# Fitting a nanobody to a DUF2141 protein

A protein surface that mixes oily and polar groups poses an awkward chemical problem: a binder must cover the former without stranding the latter away from water. Our target, a DUF2141 domain-containing protein from Flavobacterium, offered such a site, with aromatic, aliphatic and charged residues spread over strands and loops.

Target sequence: MKTRLTILLSVLVCSVYGQKHNLTITLPNIKNSDGGIHVSVYDSKNKSSFTKIGYEFKVIDFKNDGVKGRYVIKNLPEGEYAIAIYHDENGDKKCNTNLIGIPKEGYGFTRLEKVWSIPKFDECKVLLNKNLSVPINLIY

Starting nanobody: EVQLVESGGGLVQAGESLRLSCAASGSLSVLATGGWYRQPPGKQREGVAAISPSGSTTYAESVKGRFAISKANAKNTVYLQMNSLRPEDTAVYYCKVVVLRRGYWGQGTQVTVSS

Computed backbone of the complex, before any changes:
């Protein structure tokens, strides 16, 4: 009786191992190849913390490869994700002194083309159950 | 909603250092740009330093090489390290955070640099 329960528990542990996939981001309207691309990945475990600093599932900085760039986020577990992205045009730090006004730097989210306030996770989520490529339109 | 509280100001002698802190009491977005501004006596508010979400920094020419902006993301805090202070650095220093074109300001902290 007890031995069969132990065997069942061992099988359950082995079956929890999930599949992993790549999520590729493209930026079809990026205005130049300057600076870098800052990517913040959020998973569904902390939906209410979407966009909050310190609650990212993963943070990646990429070199800006312009409109042809493909920014691959590797080995994500299956699930729902929302992406916040920032085009840091001031990455070289040499030519921009626009401290007085609102910075004119691109930002965007998965699934959203217009943003008037910080969106909720469910507005931005994508289902990752296979390798996936999604475009993000930056807002400047 | 973000509220900002500056601290670390005071009276110091020329050549000394101060470190200003700007603690956010609300949630900061990963898209937040942090910055420091100052208002010298009888002058308009001017930009001092800014830090992007990715950590890129910019500085006013008058403070380059003497001031350093930084942030502690886990603490929702932006810092301004001010070295080699001069009497011309005397001002009320204000923290600003910009999220999605919305600017949030602190109340300011006085820095006075005597000869």
């Amino acid at each position: 009786m007890k031995t069969r329960l132990t065997i069942l528990l061992s099988v359950l542990v082995c079956s929890v191992y999930g599949q992993k996939h790549n999520l590729t981001i493209t930026l079809p309207n990026i205005k130049n190849s300057d600076g870098g691309i800052h990517v913040s990945v959020y998973d569904s475990k902390n939906k209410s913390s979407f966009t909050k600093i310190g609650y990212e599932f993963k943070v990646i900085d990429f070199k800006n490869d312009g409109v042809k760039g493909r920014y691959v986020i590797k080995n994500l577990p299956e699930g729902e994700y929302a992406i916040a992205i920032y085009h840091d045009e001031n990455g070289d730090k040499k030519c921009n002194t626009n401290l007085i006004g609102i910075p004119k730097e691109g930002y965007g989210f998965t699934r959203l083309e217009k943003v008037w306030s910080i969106p909720k996770f469910d507005e931005c989520k994508v289902l990752l159950n296979k390798n996936l490529s999604v475009p993000i339109n930056l807002i400047y | 909603e973000v509220q900002l509280v500056e601290s670390g100001g005071g009276l110091v002698q020329a050549g000394e250092s101060l470190r200003l802190s700007c603690a956010a009491s609300g949630s900061l977005s990963v898209l937040a740009t942090g910055g420091w501004y100052r208002q010298p006596p009888g002058k308009q508010r001017e930009g001092v330093a800014a830090i992007s979400p990715s950590g890129s920094t910019t500085y006013a020419e008058s403070v380059k090489g003497r001031f350093a902006i930084s942030k502690a993301n886990a603490k929702n805090t932006v810092y301004l390290q001010m070295n080699s202070l001069r009497p011309e650095d005397t001002a009320v220093y204000y923290c600003k955070v910009v999220v999605l074109r919305r600017g949030y300001w602190g109340q300011g902290t006085q820095v006075t640099v005597s000869s």

The structures were predicted, and every verdict on binding was computed from them rather than measured. Numbering runs sequentially along each chain, not by an antibody scheme.

The starting nanobody had no reliable placement on the target. At each step, a script made replacements in the best design so far, which was also the basis for comparison.

## 1. S29T and L100Y

S29T in CDR1 and L100Y in CDR3 were together expected to hurt binding. They added a methyl group and a phenol ring, but neither version docked convincingly, so contacts offered no explanation.

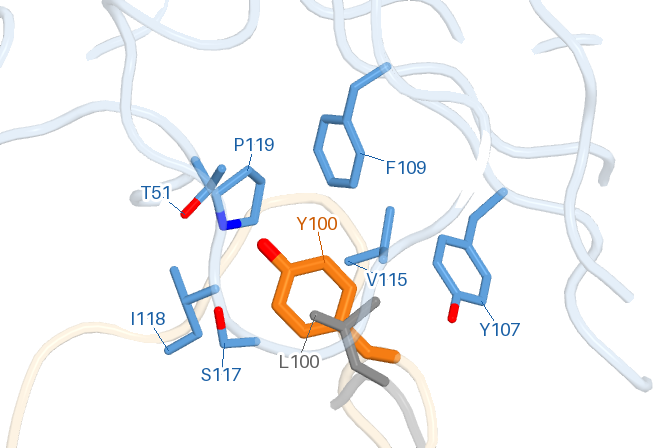
L100Y near target Tyr107, Phe109 and Ile118, with the old side chain gray, the new one orange and target residues blue. These views use one predicted model apiece and draw its polar contacts as dashes; the discussion ignores those that don't recur across predictions.

## 2. S56D and T57D

The CDR2 pair S56D and T57D was also expected to hurt. Two neutral hydroxyl side chains became carboxylates, which are costly to bury, but with the placement still uncertain we could not identify a cause.

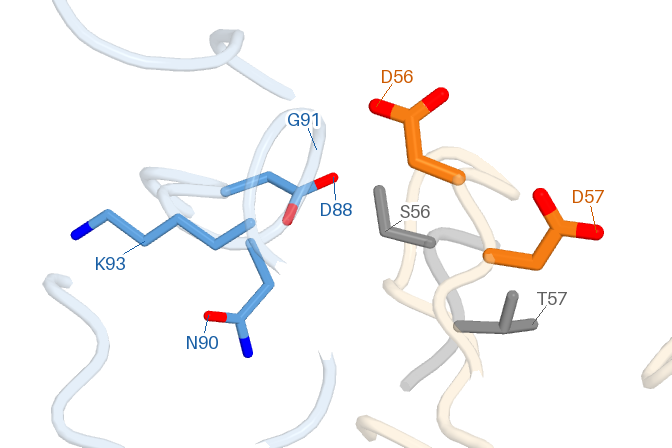
S56D and T57D with target Asp88, Asn90 and Lys93.

## 3. L28F and L31F

Next came L28F and L31F in CDR1, which were expected to help and were kept. A credible complex appeared. Binder Phe31 lay against target Thr51, Ala84, Tyr86, Tyr107 and Phe109, while binder Phe28 formed a backbone-to-backbone hydrogen bond with target Ile53. A broad, nonpolar ring plausibly suited that aromatic patch, although the two replacements shared the credit.

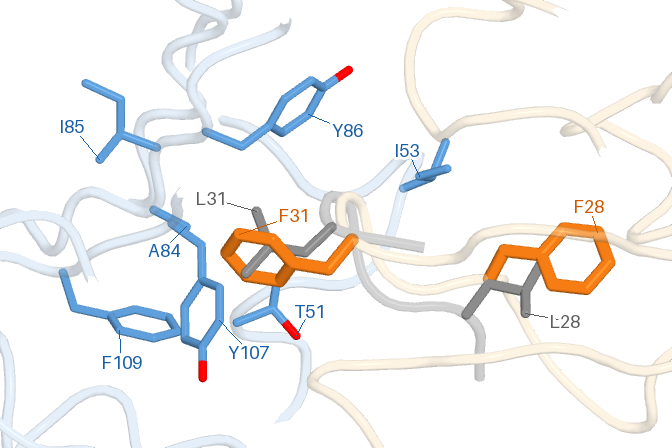
L28F and L31F with target Ile53, Tyr86, Tyr107 and Phe109.

## 4. S54I and T58A

Combining S54I and T58A in CDR2 was expected to hurt. Binder Ser54 had hydrogen-bonded to target Asp88 and the Tyr86 backbone, and binder Thr58 had rested on target Cys95. Afterward, the placement became unreliable. Isoleucine cannot offer a hydroxyl to a carboxylate, which may have mattered, but Thr58 was trimmed too.

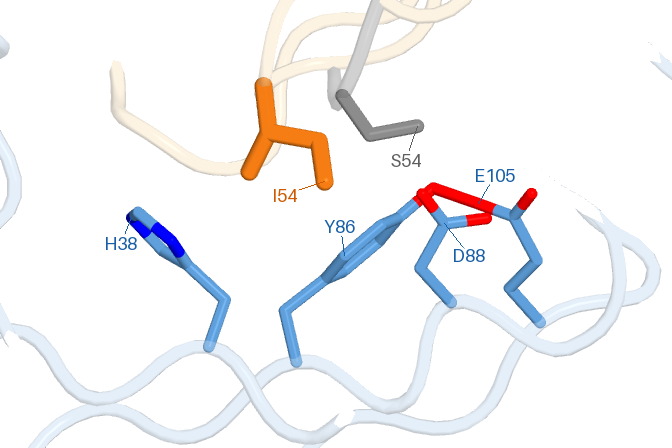
S54I with target Tyr86, Asp88 and Glu105.

## 5. G34L

On its own, G34L in CDR1 was expected to help, and it joined the best design so far. Neither glycine nor leucine touched the target consistently, so contacts did not explain the gain. Leucine might have steadied the nanobody's own loop.

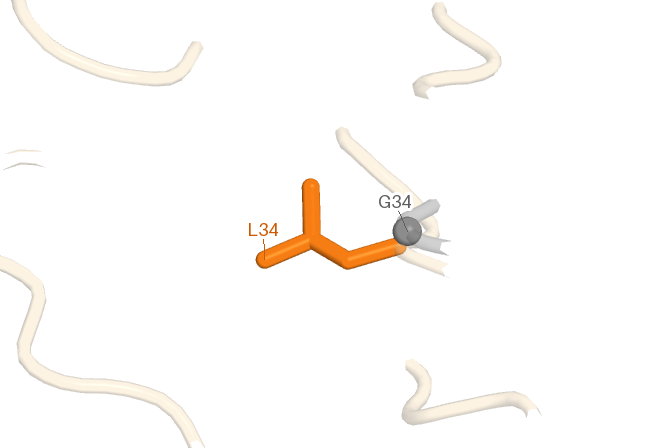
G34L, with no target residue close enough to be drawn.

## 6. S27Y

S27Y, also in CDR1, was expected to hurt badly. Binder Ser27 had only grazed target Lys52, Ile53 and Tyr55, yet with tyrosine the model could no longer place the nanobody with confidence. Perhaps those light contacts left no room for a ring.

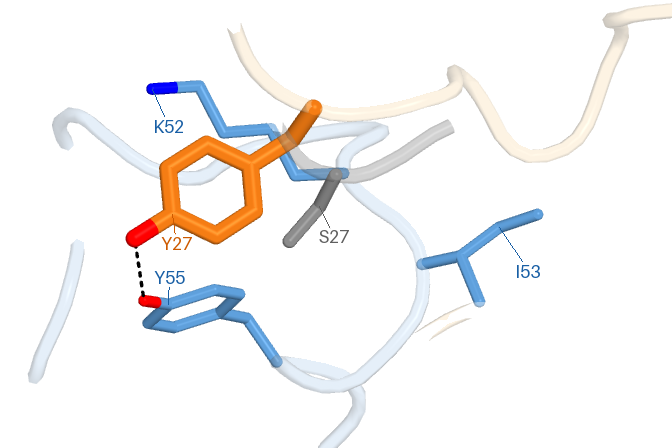
S27Y with target Lys52, Ile53 and Tyr55.

## 7. F31M and A50L

For F31M in CDR1 with A50L in CDR2, the prediction was that binding would be hurt severely. Binder Met31 kept target Tyr86 and Tyr107 and added Ile85, but lost Thr51, Ala84 and Phe109. Binder Leu50 pressed on target Ile102, which alanine had merely brushed. A flexible chain may have been a poor substitute for the ring, though the leucine could also have contributed.

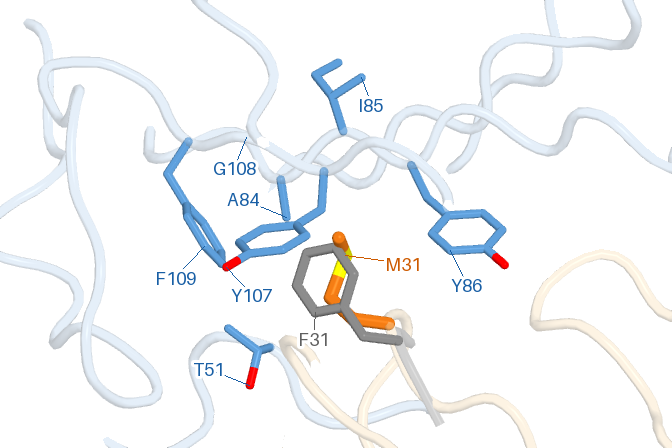
F31M with target Ala84, Tyr86, Tyr107 and Phe109.

## 8. S27Y and V99S

S27Y returned alongside V99S in CDR3, and the pair was expected to hurt greatly. Binder Val99 had made a nonpolar contact with target Ile118; now no dependable complex formed. Since S27Y alone had done the same, we learned little about the valine.

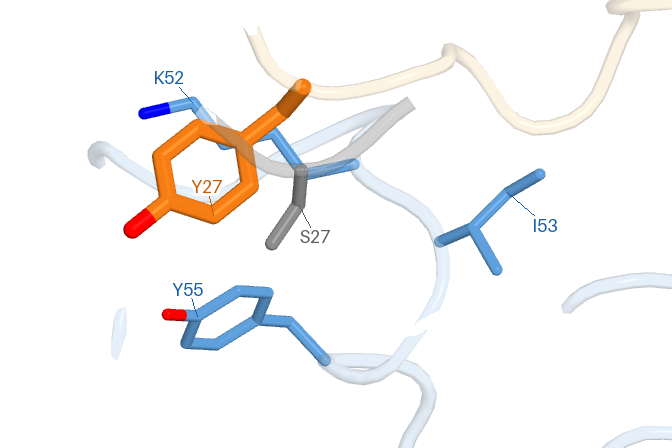
S27Y with target Lys52, Ile53 and Tyr55.

## 9. S29N and P53A

With S29N in CDR1 and P53A in CDR2, we had a pair expected to hurt. Binder Ser29 had hydrogen-bonded to the backbone of target Thr51, and asparagine still bonded to that residue. Binder Ala53, like proline, rested on target Tyr86. Such similar contacts left the loss unexplained.

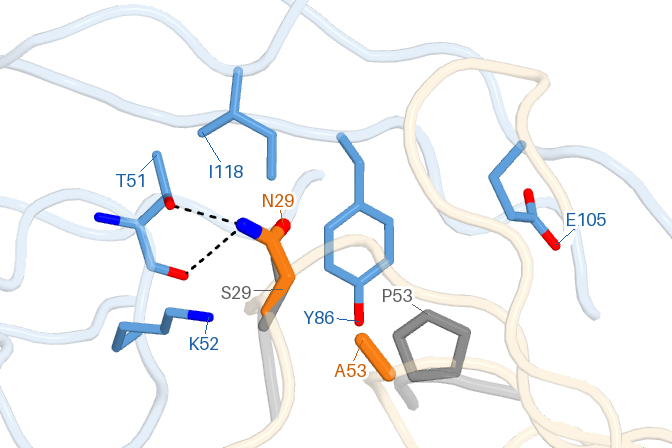
S29N and P53A with target Thr51 and Tyr86.

## 10. S29L and L100I

S29L in CDR1 and L100I in CDR3 were expected to hurt. Binder Leu29, lacking a hydroxyl, gave up the bond to target Thr51 and only skimmed Ile53. Binder Ile100 kept target Tyr107 and Ile118 but traded Phe109 for Val115 and Ser117. Either the lost bond or the altered branching could have been responsible.

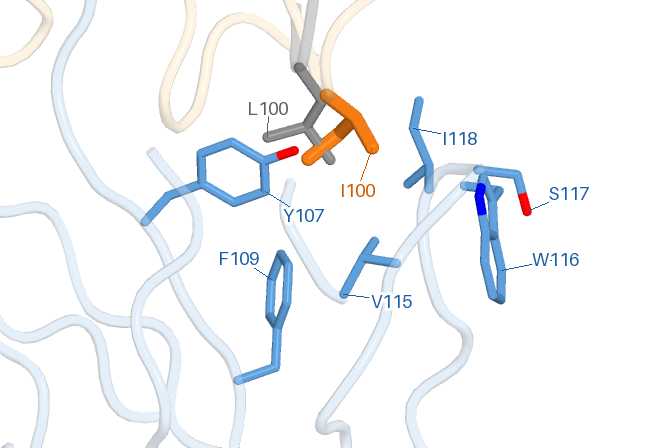
L100I with target Tyr107, Phe109, Val115 and Ile118.

## 11. F28L and F31L

Restoring the CDR1 leucines, through F28L and F31L, was expected to hurt. Binder Leu28 preserved the backbone bond to target Ile53. Binder Leu31 still reached target Tyr86, Tyr107 and Phe109, but no longer Thr51 or Ala84. This supported the idea that a ring covered the patch better, again without separating the two positions.

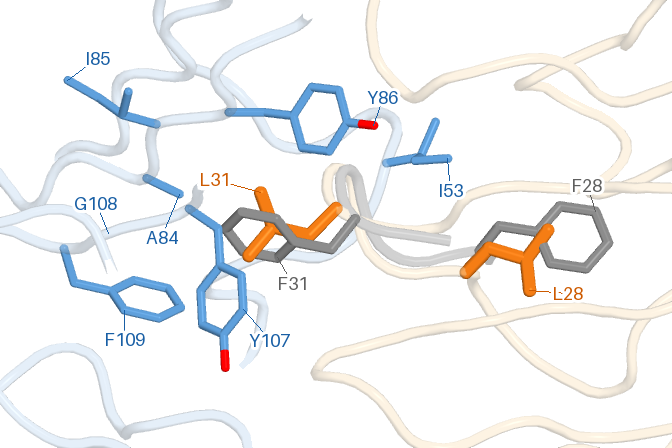
F28L and F31L with target Ile53, Tyr86, Tyr107 and Phe109.

## 12. V30M and P53W

V30M in CDR1 and P53W in CDR2 were expected to help, and both were carried forward. Binder Val30 had touched target Thr51 and Ile53. Methionine kept the backbone bond and packing with Thr51, left Ile53, and extended to Ser40, Ala84, Ile85 and Tyr86. Binder Pro53 had touched only target Tyr86; tryptophan added Pro103, Glu105 and Tyr107, plus a backbone hydrogen bond with Tyr86.

The nanobody also shifted. Its Phe31 reached target Ile118, its framework Tyr37 bonded to the backbone of target Leu99, and its Ser29 bonded to target Thr51 without involving that residue's backbone. Wider coverage probably drove the gain, but neither replacement was tested alone.

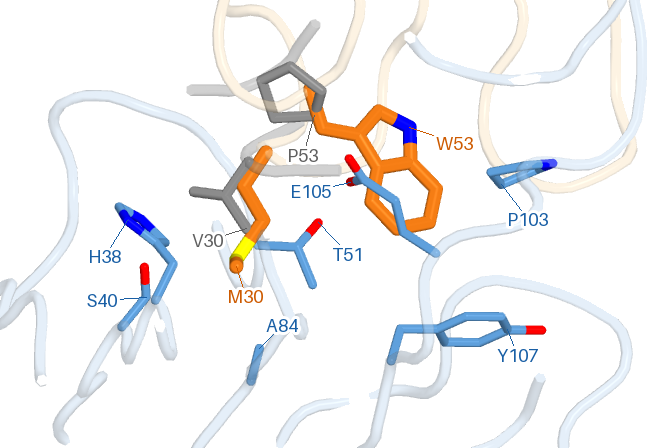
V30M and P53W with target Ser40, Thr51, Ala84, Pro103 and Tyr107.

## 13. F28T

The single CDR1 replacement F28T was expected to hurt sharply. The backbone bond to target Ile53 survived, and binder Ser54 even gained contacts with target Asp88 and Glu105, so the contacts did not account for the loss. The phenylalanine may have supported the loop's shape in a way that small, beta-branched threonine could not.

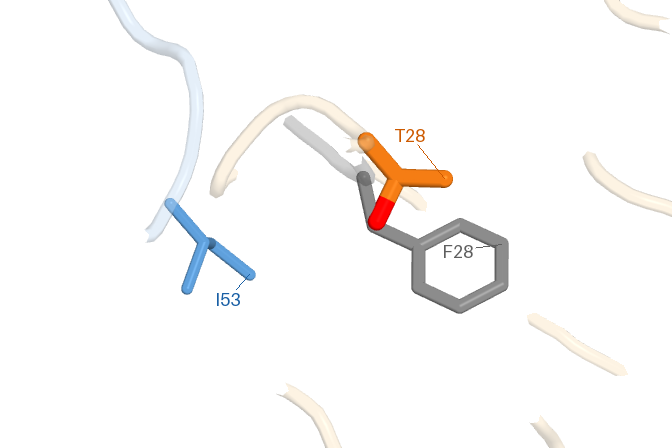
F28T with target Ile53.

## 14. F28I and K96E

F28I in CDR1, paired with K96E in CDR3, was expected to hurt considerably. Binder Phe28 had bonded to target Ile53 and binder Lys96 had grazed target Ile100; afterward, no placement was trustworthy. Isoleucine is beta-branched like threonine, but the charge reversal prevented us from blaming it alone.

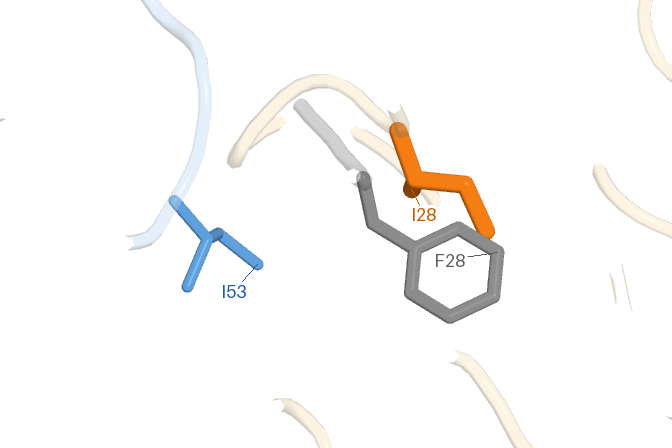
F28I with target Ile53.

## 15. S29W and S56R

Binding was expected to be badly hurt by S29W in CDR1 with S56R in CDR2. Binder Ser29 had hydrogen-bonded to target Thr51, while binder Ser56 had no lasting partner. With both enlarged, the complex became uncertain, possibly through crowding or the loss of that bond.

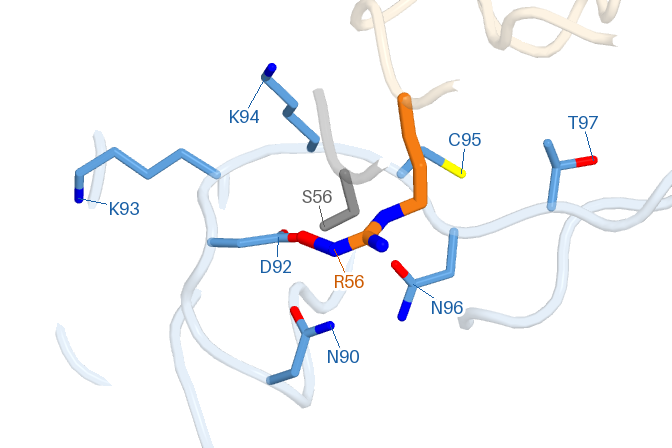
S56R with target Asn90, Asp92, Lys93 and Lys94.

## 16. G55Y and R101M

G55Y in CDR2 and R101M in CDR3 were expected to hurt. Binder Tyr55 just reached target Lys93, where glycine had made no regular contact. Binder Arg101 had lain against target Trp116, which methionine hardly touched. Arginine's flat, charged tip can stack on an indole, so losing it may have mattered, as might losing glycine's flexibility.

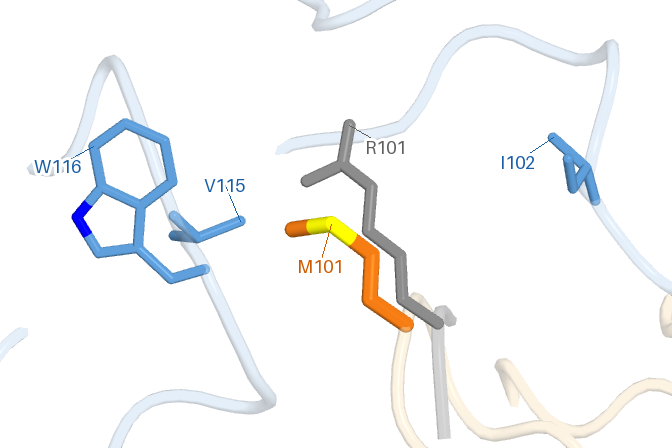
R101M with target Ile102, Val115 and Trp116.

## 17. M30F

M30F, alone in CDR1, was expected to hurt heavily. Binder Met30 had nestled among target Ser40, Thr51, Ala84, Ile85 and Tyr86, whereas phenylalanine gave no convincing placement. That space had accommodated valine and methionine, so a rigid ring was probably too wide.

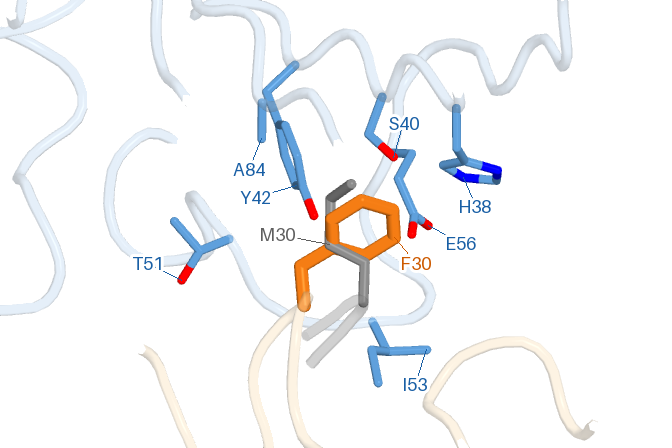
M30F with target Ser40, Tyr42, Thr51 and Ala84.

## 18. S52V and R101K

Together, S52V in CDR2 and R101K in CDR3 were expected to hurt a great deal. Binder Val52 brushed target Tyr86, where serine had lacked a steady contact. Binder Lys101 left target Trp116 and only grazed Tyr107 and Tyr140. The nanobody shifted, separating its Met30 from target Tyr86, its Phe31 from target Ile118 and its Trp53 from target Pro103. Positive charge alone seemed insufficient at position 101, though the valine could have caused the shift.

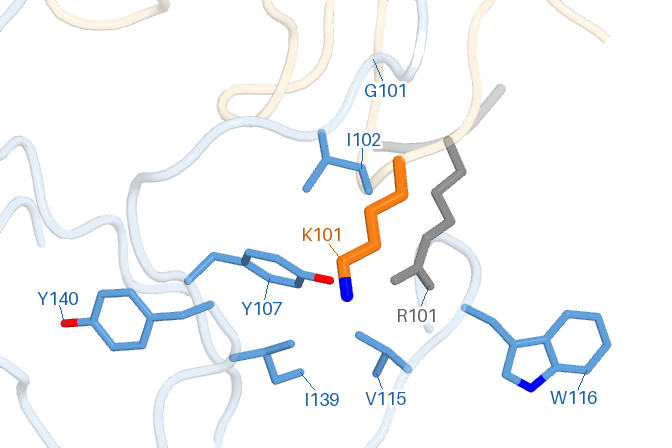
R101K with target Tyr107, Trp116 and Tyr140.

## What this target wants

The best design overall came from step 12 and carried L28F, V30M, L31F, G34L and P53W. It had a confidently modelled interface and was predicted to bind far better than the start.

Final nanobody: EVQLVESGGGLVQAGESLRLSCAASGSFSMFATLGWYRQPPGKQREGVAAISWSGSTTYAESVKGRFAISKANAKNTVYLQMNSLRPEDTAVYYCKVVVLRRGYWGQGTQVTVSS

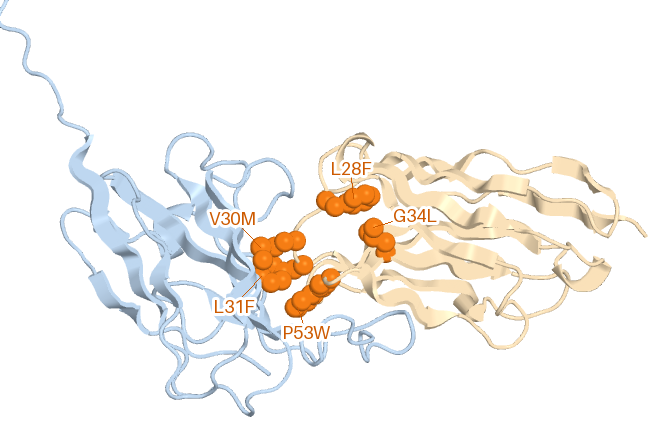
The whole final complex, with the target pale blue, the binder pale orange and side chains that differ from the start as orange spheres.

The predictions favored broad nonpolar coverage around target Ala84, Tyr86, Tyr107 and Phe109. On the binder, that meant a flexible methionine at 30 and aromatic rings at 31 and 53. They also favored binder Phe28 and Leu34, whose side-chain benefits the contacts did not explain.

Around that core, they favored keeping small serines at binder positions 27, 29 and 54, the latter two hydrogen-bonding to target Thr51 and Asp88. In CDR3, they favored nonpolar Val99 and Leu100 against target Ile118, and Arg101 against target Trp116. Apart from Ser27, these preferences rested on paired replacements and were less certain.

The clearest things to avoid, each tested alone, were tyrosine at binder position 27, threonine at 28 and phenylalanine at 30. In these models, extra bulk was favored only where the site appeared to have room for its shape.